Mutations in a nanobody designed against a TusA family sulfurtransferase

The target is a sulfurtransferase TusA family protein from Piscirickettsiaceae, possibly a single domain of it: MPSIKEHNPKEIIDATGLKCPMPVIKLQQAVRKLAEGEIVSIIFTDPGAEKDIKMWSKINRHHVIESLEEQTQALTSYQIFIKVKSTS

The starting nanobody (VHH) is: EVQLQESGGGLVQAGGSLRLSCAASGSISSYILSGWYRQAPGKQREVVAVIFSSGTTRYVDSVKGRFTISRDNAKNTVYLQMNSLKPEDTAVYYCNVNKSLRGSDGEWGKGTLVTVSS

Computed backbone of the complex, before any changes:
């Protein structure tokens, strides 16, 4: 829990440059290959995708464990870490 | 953990070109984000250009149209082509590779000095 390196995601999805709904579609496809408790991360640049990813995660009972945003000099990008069905 | 070595810096006249290289000690294919940063004397380090593993690139406005970042996973190398150089581009240039947007997760090179004379 002390650093992001300790999440140790099974997969990191690069959805940069893609527009809604493509980031959440790539996330859904990746998660189908993962077991409960495994962590996936997705990096993206469309601000509209953040809402889609968080809503999709909530509906599917995944746990968003961290959200990062880079805003340096108008270079905005986003990264979300999700634990697959953390408790059921 | 990879180690990064920058090269290609030096003294160049305004209007000239330089190509910076950042060679990694191992595979960089797992690093979703790579970038070049610079620090001029008395200033804070600033982003210059970033490239994502998807090929998406981003540039600070002051270098847009003049600088090109690229990445070659087979050679484990990140490049910065710098054209139409200006004295304001004088700085130490640093390479970074990262697995997240959090800077503490990344690896930094030691820097290469670029001096642009008028």
């Amino acid at each position: 829990m002390p650093s992001i390196k300790e999440h140790n995601p099974k997969e990191i999805i690069d959805a940069t440059g893609l527009k809604c709904p493509m980031p959440v579609i790539k996330l859904q496809q990746a998660v189908r290959k993962l077991a409960e408790g495994e962590i996936v991360s997705i990096i993206f640049t469309d601000p509209g995708a953040e809402k889609d990813i968080k809503m999709w995660s909530k509906i599917n009972r995944h746990h968003v464990i961290e959200s990062l945003e880079e805003q340096t000099q108008a270079l905005t990008s986003y990264q979300i870490f999700i634990k697959v069905k953390s408790t059921s | 953990e990879v180690q990064l070595q920058e090269s290609g810096g030096g003294l160049v006249q305004a209007g000239g070109s330089l190509r910076l290289s950042c060679a990694a000690s191992g595979s960089i294919s797992s690093y979703i984000l790579s970038g070049w940063y610079r620090q001029a004397p008395g200033k804070q380090r600033e982003v210059v250009a970033v490239i994502f593993s998807s090929g998406t690139t981003r540039y600070v406005d002051s270098v847009k149209g003049r600088f090109t970042i690229s990445r070659d996973n087979a050679k484990n190398t990140v490049y910065l082509q710098m054209n139409s150089l200006k004295p304001e581009d004088t700085a130490v240039y640093y390479c970074n590779v990262n697995k997240s947007l959090r800077g503490s997760d990344g690896e930094w090179g030691k820097g290469t000095l670029v001096t642009v004379s008028s």

The target site comprises strands bearing Ile12, Asp14, Ile43, Glu66, Leu68 and Ser77 to Gln79, with loops around Ile4, Thr16 and Leu75. Numbering is sequential along each chain and follows no antibody scheme. All structures and binding effects are computed and await experimental testing. Each round mutates the current lead, initially the starting nanobody, and is compared with it.

Round 1. Changing lysine 99 to proline in CDR3 leaves predicted binding essentially level. Lys99 makes a backbone hydrogen bond to target Gln79, whereas Pro99, which has no backbone NH, rests against target Pro2 and Ile4. Binder Ser30 and Tyr31 also reach Pro2, but binder Arg58 loses its bond to target Thr76. Gains and losses apparently cancel, and the mutation is not kept.

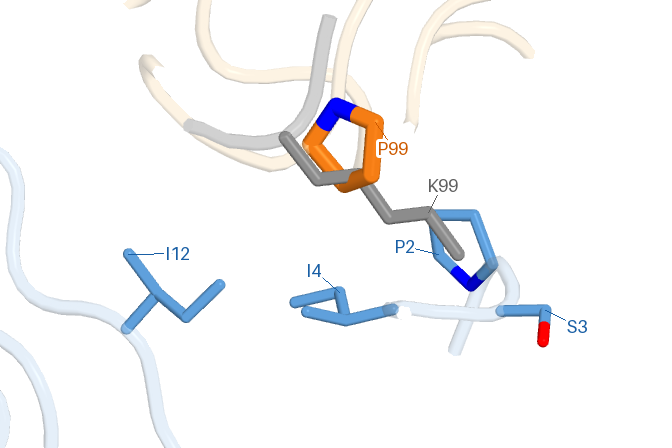
Lysine 99 to proline, with the old side chain gray, the new one orange, and target Pro2, Ser3, Ile4 and Ile12 blue. In every panel, a dashed line is a polar contact in that particular model; the text counts only contacts that most of the models share.

Round 2. With isoleucine 32 to phenylalanine, threonine 56 to serine, arginine 58 to serine and leucine 101 to methionine, we would expect much weaker binding. No reliable complex emerges. In the lead, Ile32 covers target Ile12, Asp14 and Ile43, Thr56 bonds to Thr16, Arg58 lies on Leu75, and Leu101 nestles among Ile43, Leu68 and Ser77 to Gln79. Reshaping these together may spoil the fit, and all are discarded.

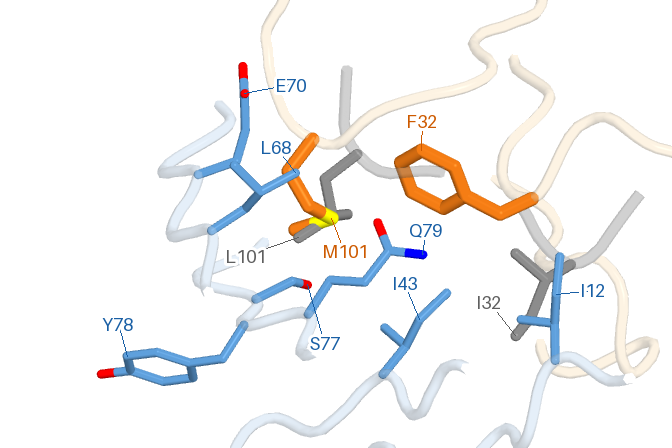
Leucine 101 to methionine and isoleucine 32 to phenylalanine, with target Ile12, Ile43, Leu68 and Gln79.

Round 3. Arginine 58 to leucine, in CDR2, is predicted to enhance binding. Leu58 gives up the hydrogen bond to the target's Thr76 backbone but stays against Leu75, which binder Val60 now also meets. A compact nonpolar side chain plausibly suits this hydrophobic spot better than a long charged one. This variant becomes the current lead.

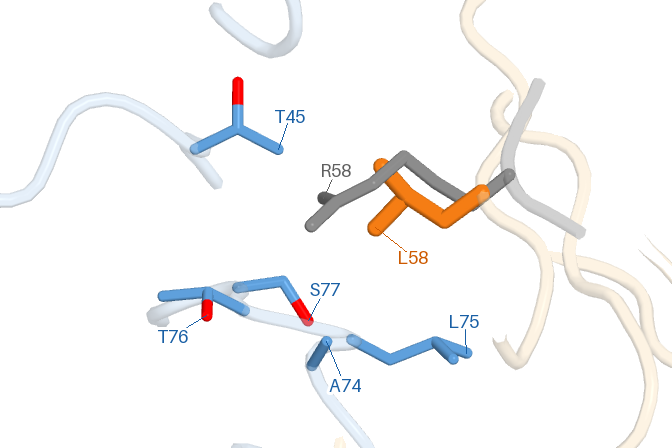
Arginine 58 to leucine, with target Ala74, Leu75 and Thr76.

Round 4. With phenylalanine 52 to threonine, serine 53 to asparagine, leucine 58 to lysine and leucine 101 to phenylalanine, modelled binding worsens sharply. The variant has no dependable placement and is dropped. It removes the ring covering target Thr16 and Ile43, alters a hydrogen-bond partner of Asp14, returns charge beside Leu75 and adds bulk near Leu68. Any of these could be responsible.

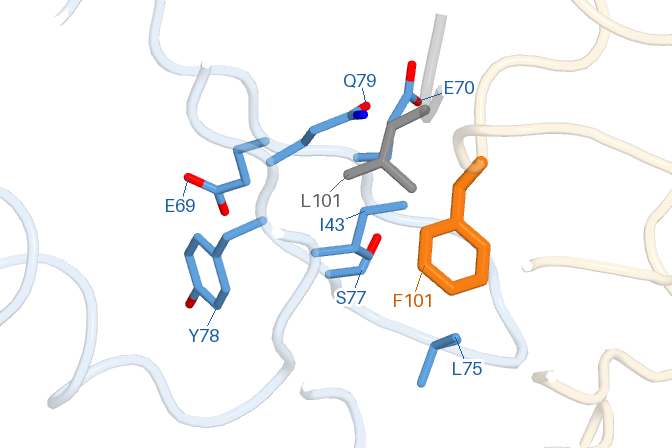
Leucine 101 to phenylalanine, with target Ile43, Glu70, Ser77 and Gln79.

Round 5. Phenylalanine 52 to isoleucine, serine 53 to threonine, serine 54 to tyrosine and arginine 102 to isoleucine together seem, by prediction, to hurt binding badly. The lead's serines hydrogen-bond to target Asp14, and its Arg102 pairs with Glu66. Larger CDR2 residues might crowd those bonds, and isoleucine cannot form a salt bridge, but no trustworthy complex is available to check. The lead stands.

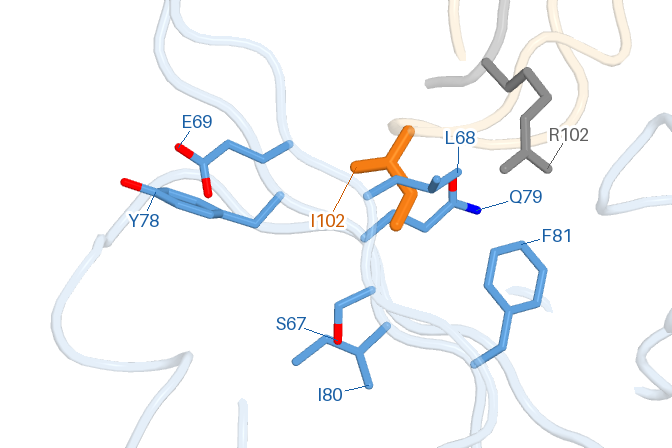
Arginine 102 to isoleucine, overlaid on the earlier design's pose, with target Ser67, Leu68 and Glu69.

Round 6. Phenylalanine 52 to tyrosine probably impairs binding, according to the prediction. The ring still covers target Thr16 and Ile43, and its hydroxyl adds a hydrogen bond to Ser77. However, binder Val60 leaves target Leu75, and binder Lys99 loses its bond to Gln79. Accommodating the hydroxyl may shift the nanobody at a net cost, and Phe52 is retained.

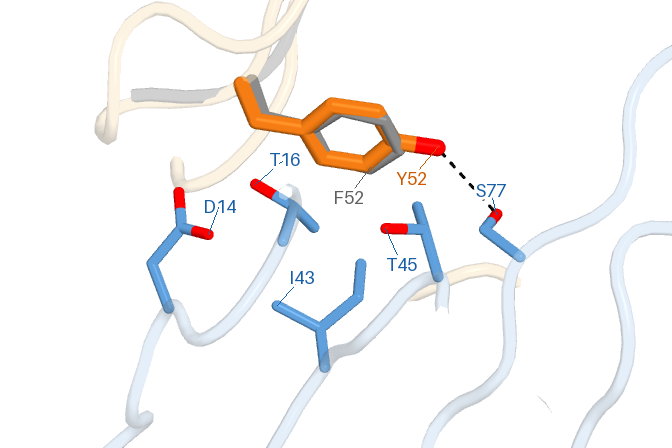
Phenylalanine 52 to tyrosine, with target Thr16, Ile43 and Ser77.

Round 7. Threonine 56 to asparagine, lysine 99 to tyrosine, leucine 101 to tyrosine and aspartate 105 to glutamine push predicted binding far downward. The complex is too uncertain to read. The lead's Thr56 bonds to target Thr16, and its Asp105 to the Ile4 backbone. Disturbing those bonds, or forcing a ring into Leu101's niche, could explain the loss. None is carried forward.

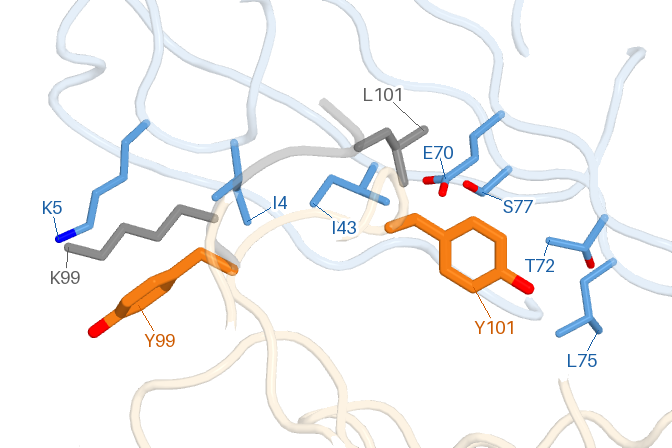
Leucine 101 and lysine 99 to tyrosine, with target Ile4, Lys5, Ile43 and Glu70.

Round 8. For serine 53 to alanine, serine 54 to asparagine, tyrosine 59 to isoleucine and leucine 101 to glutamate, we would expect binding far below the lead's. The variant finds no convincing pose and is set aside. Alanine lacks the hydroxyl that bonds to target Asp14, and glutamate brings negative charge to a partly hydrophobic site near target Glu69. Both are plausible liabilities, though neither is tested alone.

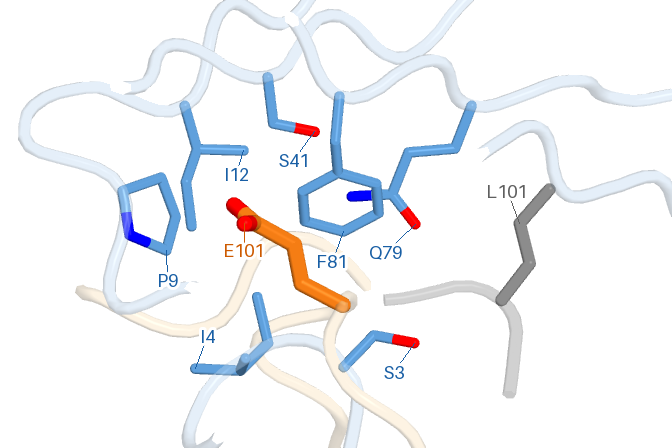
Leucine 101 to glutamate, overlaid on the earlier design's pose, with target Ile12, Gln79 and Phe81.

Round 9. For isoleucine 32 to valine in CDR1, with aspartate 105 to leucine in CDR3, the prediction is reduced binding. Val32 keeps its contacts with target Ile12, Asp14 and Ile43, but Leu105 loses the hydrogen bond to the Ile4 backbone and only grazes Glu6 and His7. Binder Val60 also leaves target Leu75. The missing bond or valine's smaller surface may be the cause, and neither mutation is kept.

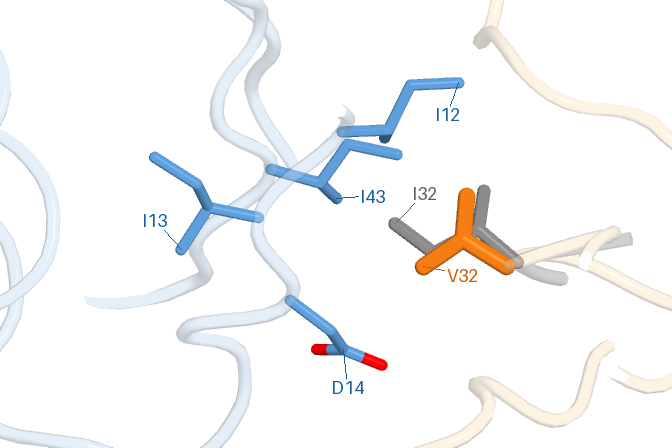
Isoleucine 32 to valine, with target Ile12, Asp14 and Ile43.

Round 10. With lysine 99 to methionine and serine 100 to valine, computed binding worsens greatly. Met99 preserves the packing against target Ile12 and the backbone bond to Gln79. Val100, like the serine, merely brushes Leu68, Gln79 and Phe81. Binder Val60 again leaves target Leu75, but the contacts do not explain so large a drop. The lead is unchanged.

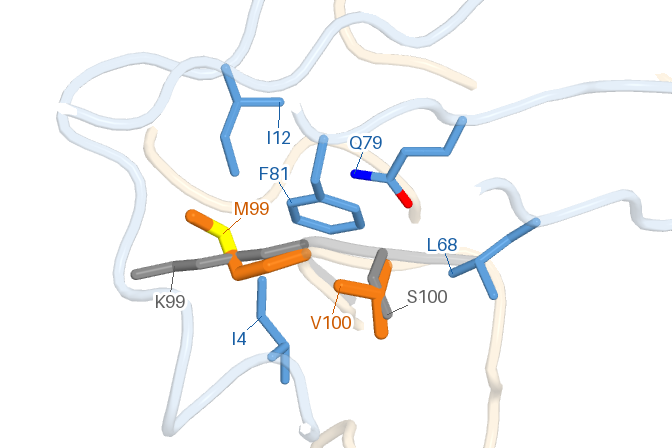
Lysine 99 to methionine and serine 100 to valine, with target Ile4, Ile12, Leu68 and Gln79.

Round 11. Valine 50 to phenylalanine and lysine 99 to tryptophan appear to help predicted binding. Whereas Val50 scarcely reaches target Leu75, Phe50 presses against both Leu75 and Glu70. Trp99 keeps the Ile12 contact and the backbone bond to Gln79 while extending to target Lys5. The larger rings probably fill unused space, although their contributions cannot be separated. Both enter the current lead.

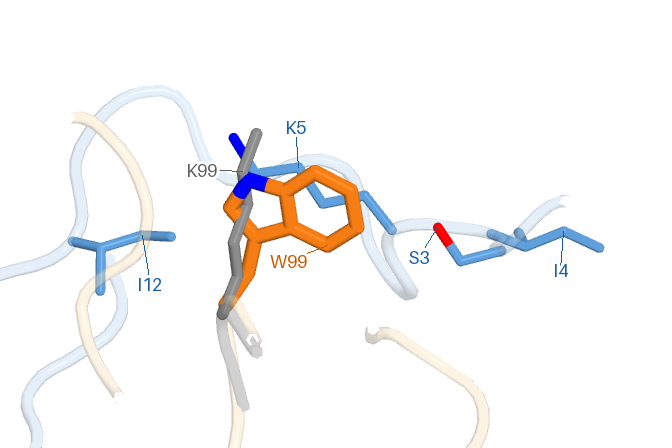
Lysine 99 to tryptophan, with target Ile4, Lys5 and Ile12.

Round 12. Leucine 58 to tyrosine with arginine 102 to proline is predicted to impair binding severely, and no credible complex forms. Tyrosine may be too bulky beside target Leu75, while proline removes the salt bridge to target Glu66 and constrains the CDR3 backbone. Both are rejected.

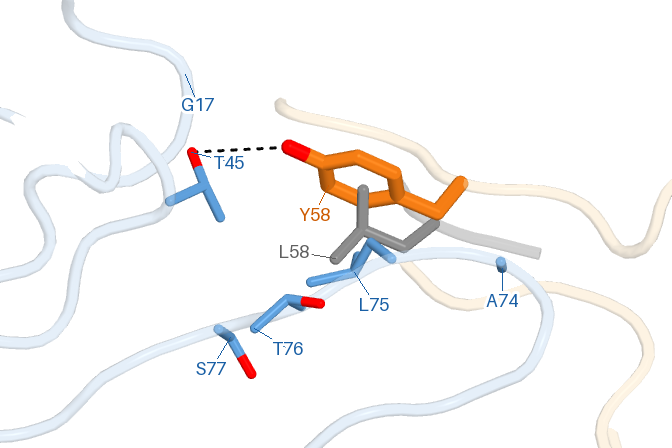
Leucine 58 to tyrosine, with target Thr45, Leu75 and Thr76.

Round 13. Serine 54 to aspartate and leucine 58 to isoleucine drive modelled binding steeply downward, leaving the pose unresolved. Ser54 bonds to target Asp14 and Thr16, so aspartate here could be repelled by Asp14. Isoleucine, branched closer to the backbone, might also fit Leu75 less well. The lead stands.

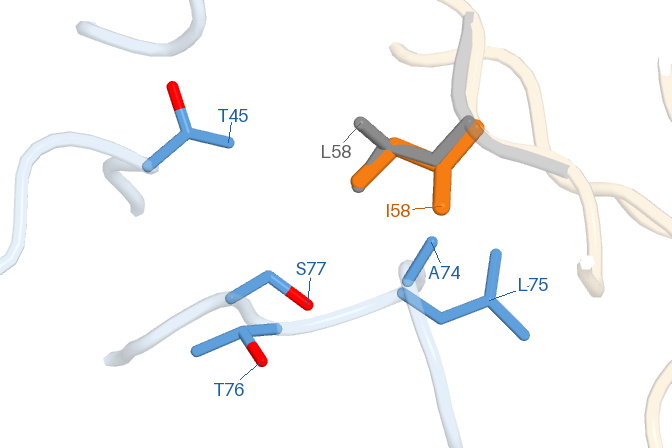
Leucine 58 to isoleucine, overlaid on the earlier design's pose, with target Ala74, Leu75 and Thr76.

Round 14. For tyrosine 59 to serine, we would expect weaker binding than the lead's. Both residues only skim the target loop around Leu75, but binder Phe50 loses its contact with that leucine. Tyr59 may therefore act indirectly, by supporting its neighbors. The variant is not adopted.

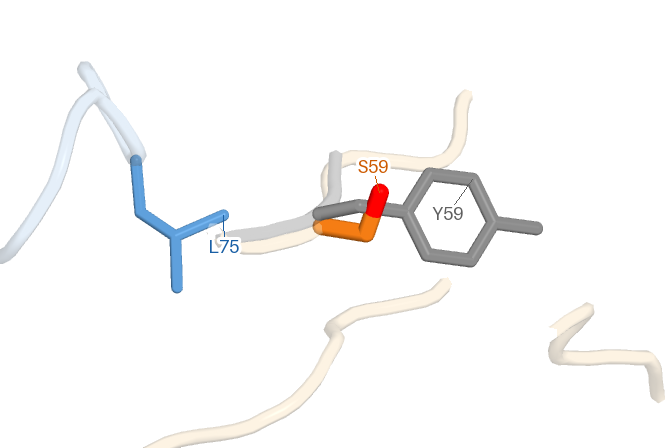
Tyrosine 59 to serine, with target Leu75.

Round 15. For isoleucine 32 to glutamine, the prediction is greatly reduced binding, with no settled pose. Ile32 lies against target Ile12, Asp14 and Ile43, and a polar amide is probably a poor partner for the two isoleucines. Because this mutation is made alone, it shows the position's importance directly. Ile32 stays.

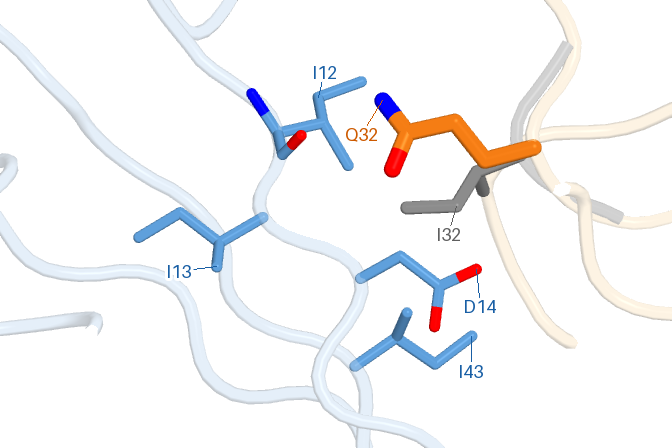
Isoleucine 32 to glutamine, overlaid on the earlier design's pose, with target Ile12, Asp14 and Ile43.

Round 16. With leucine 33 to isoleucine, serine 54 to arginine, tyrosine 59 to serine and asparagine 98 to glycine, predicted binding improves. Ile33 gains a contact with target Ile43. Arg54 keeps the backbone bond to Asp14, bonds to the Thr16 backbone and stretches along Asp14, Ala15 and Leu18, despite approaching the like-charged Lys26. Gly98, like the asparagine, makes no lasting contact, but nearby binder Ser100 and Arg102 now engage target Glu6. Ser59 remains peripheral, and its earlier cost may be offset or absent here. No single mutation can be credited, and all are kept.

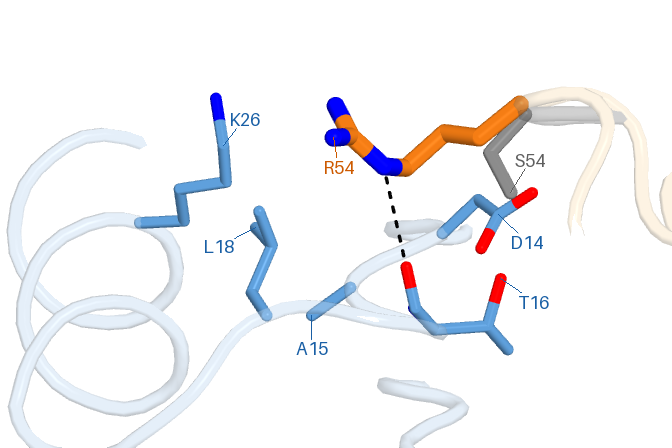
Serine 54 to arginine, with target Asp14, Ala15, Thr16, Leu18 and Lys26.

The best design combines the mutations of rounds 3, 11 and 16 and is predicted to bind far better than the starting nanobody, with a confidently modelled interface: EVQLQESGGGLVQAGGSLRLSCAASGSISSYIISGWYRQAPGKQREVVAFIFSRGTTLSVDSVKGRFTISRDNAKNTVYLQMNSLKPEDTAVYYCNVGWSLRGSDGEWGKGTLVTVSS

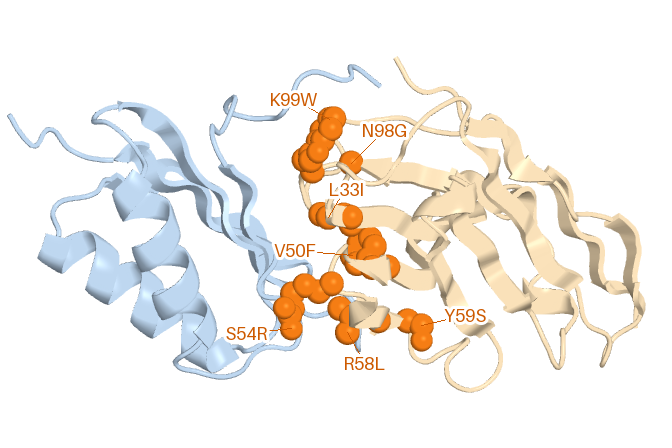
The final complex, with the target pale blue, the binder pale orange, and side chains that differ from the start as orange spheres.

For this target, the predictions favor nonpolar cover of the hydrophobic patches: binder Ile32, Ile33 and Phe52 around target Ile43, and Leu58, flanked by Val47 and Val60, against target Leu75. Phe50 and Trp99 are favored as a pair, reaching target Glu70 and Lys5 respectively. Binder Leu101 lies against target Leu68 and Ser77 to Gln79, and every replacement fares poorly, though always alongside other mutations.

The favored polar contacts run from binder Ser53, Arg54 and Thr56 to target Asp14 and Thr16, from the backbone of binder residues 99 and 101 to Gln79, and from binder Arg102 to Glu6 and Glu66. The predictions argue most directly against glutamine at 32, tyrosine at 52 and serine at 59 on its own. Less certainly, they discourage acidic residues at 54 or 101, the loss of Arg102, and changing several established contacts at once.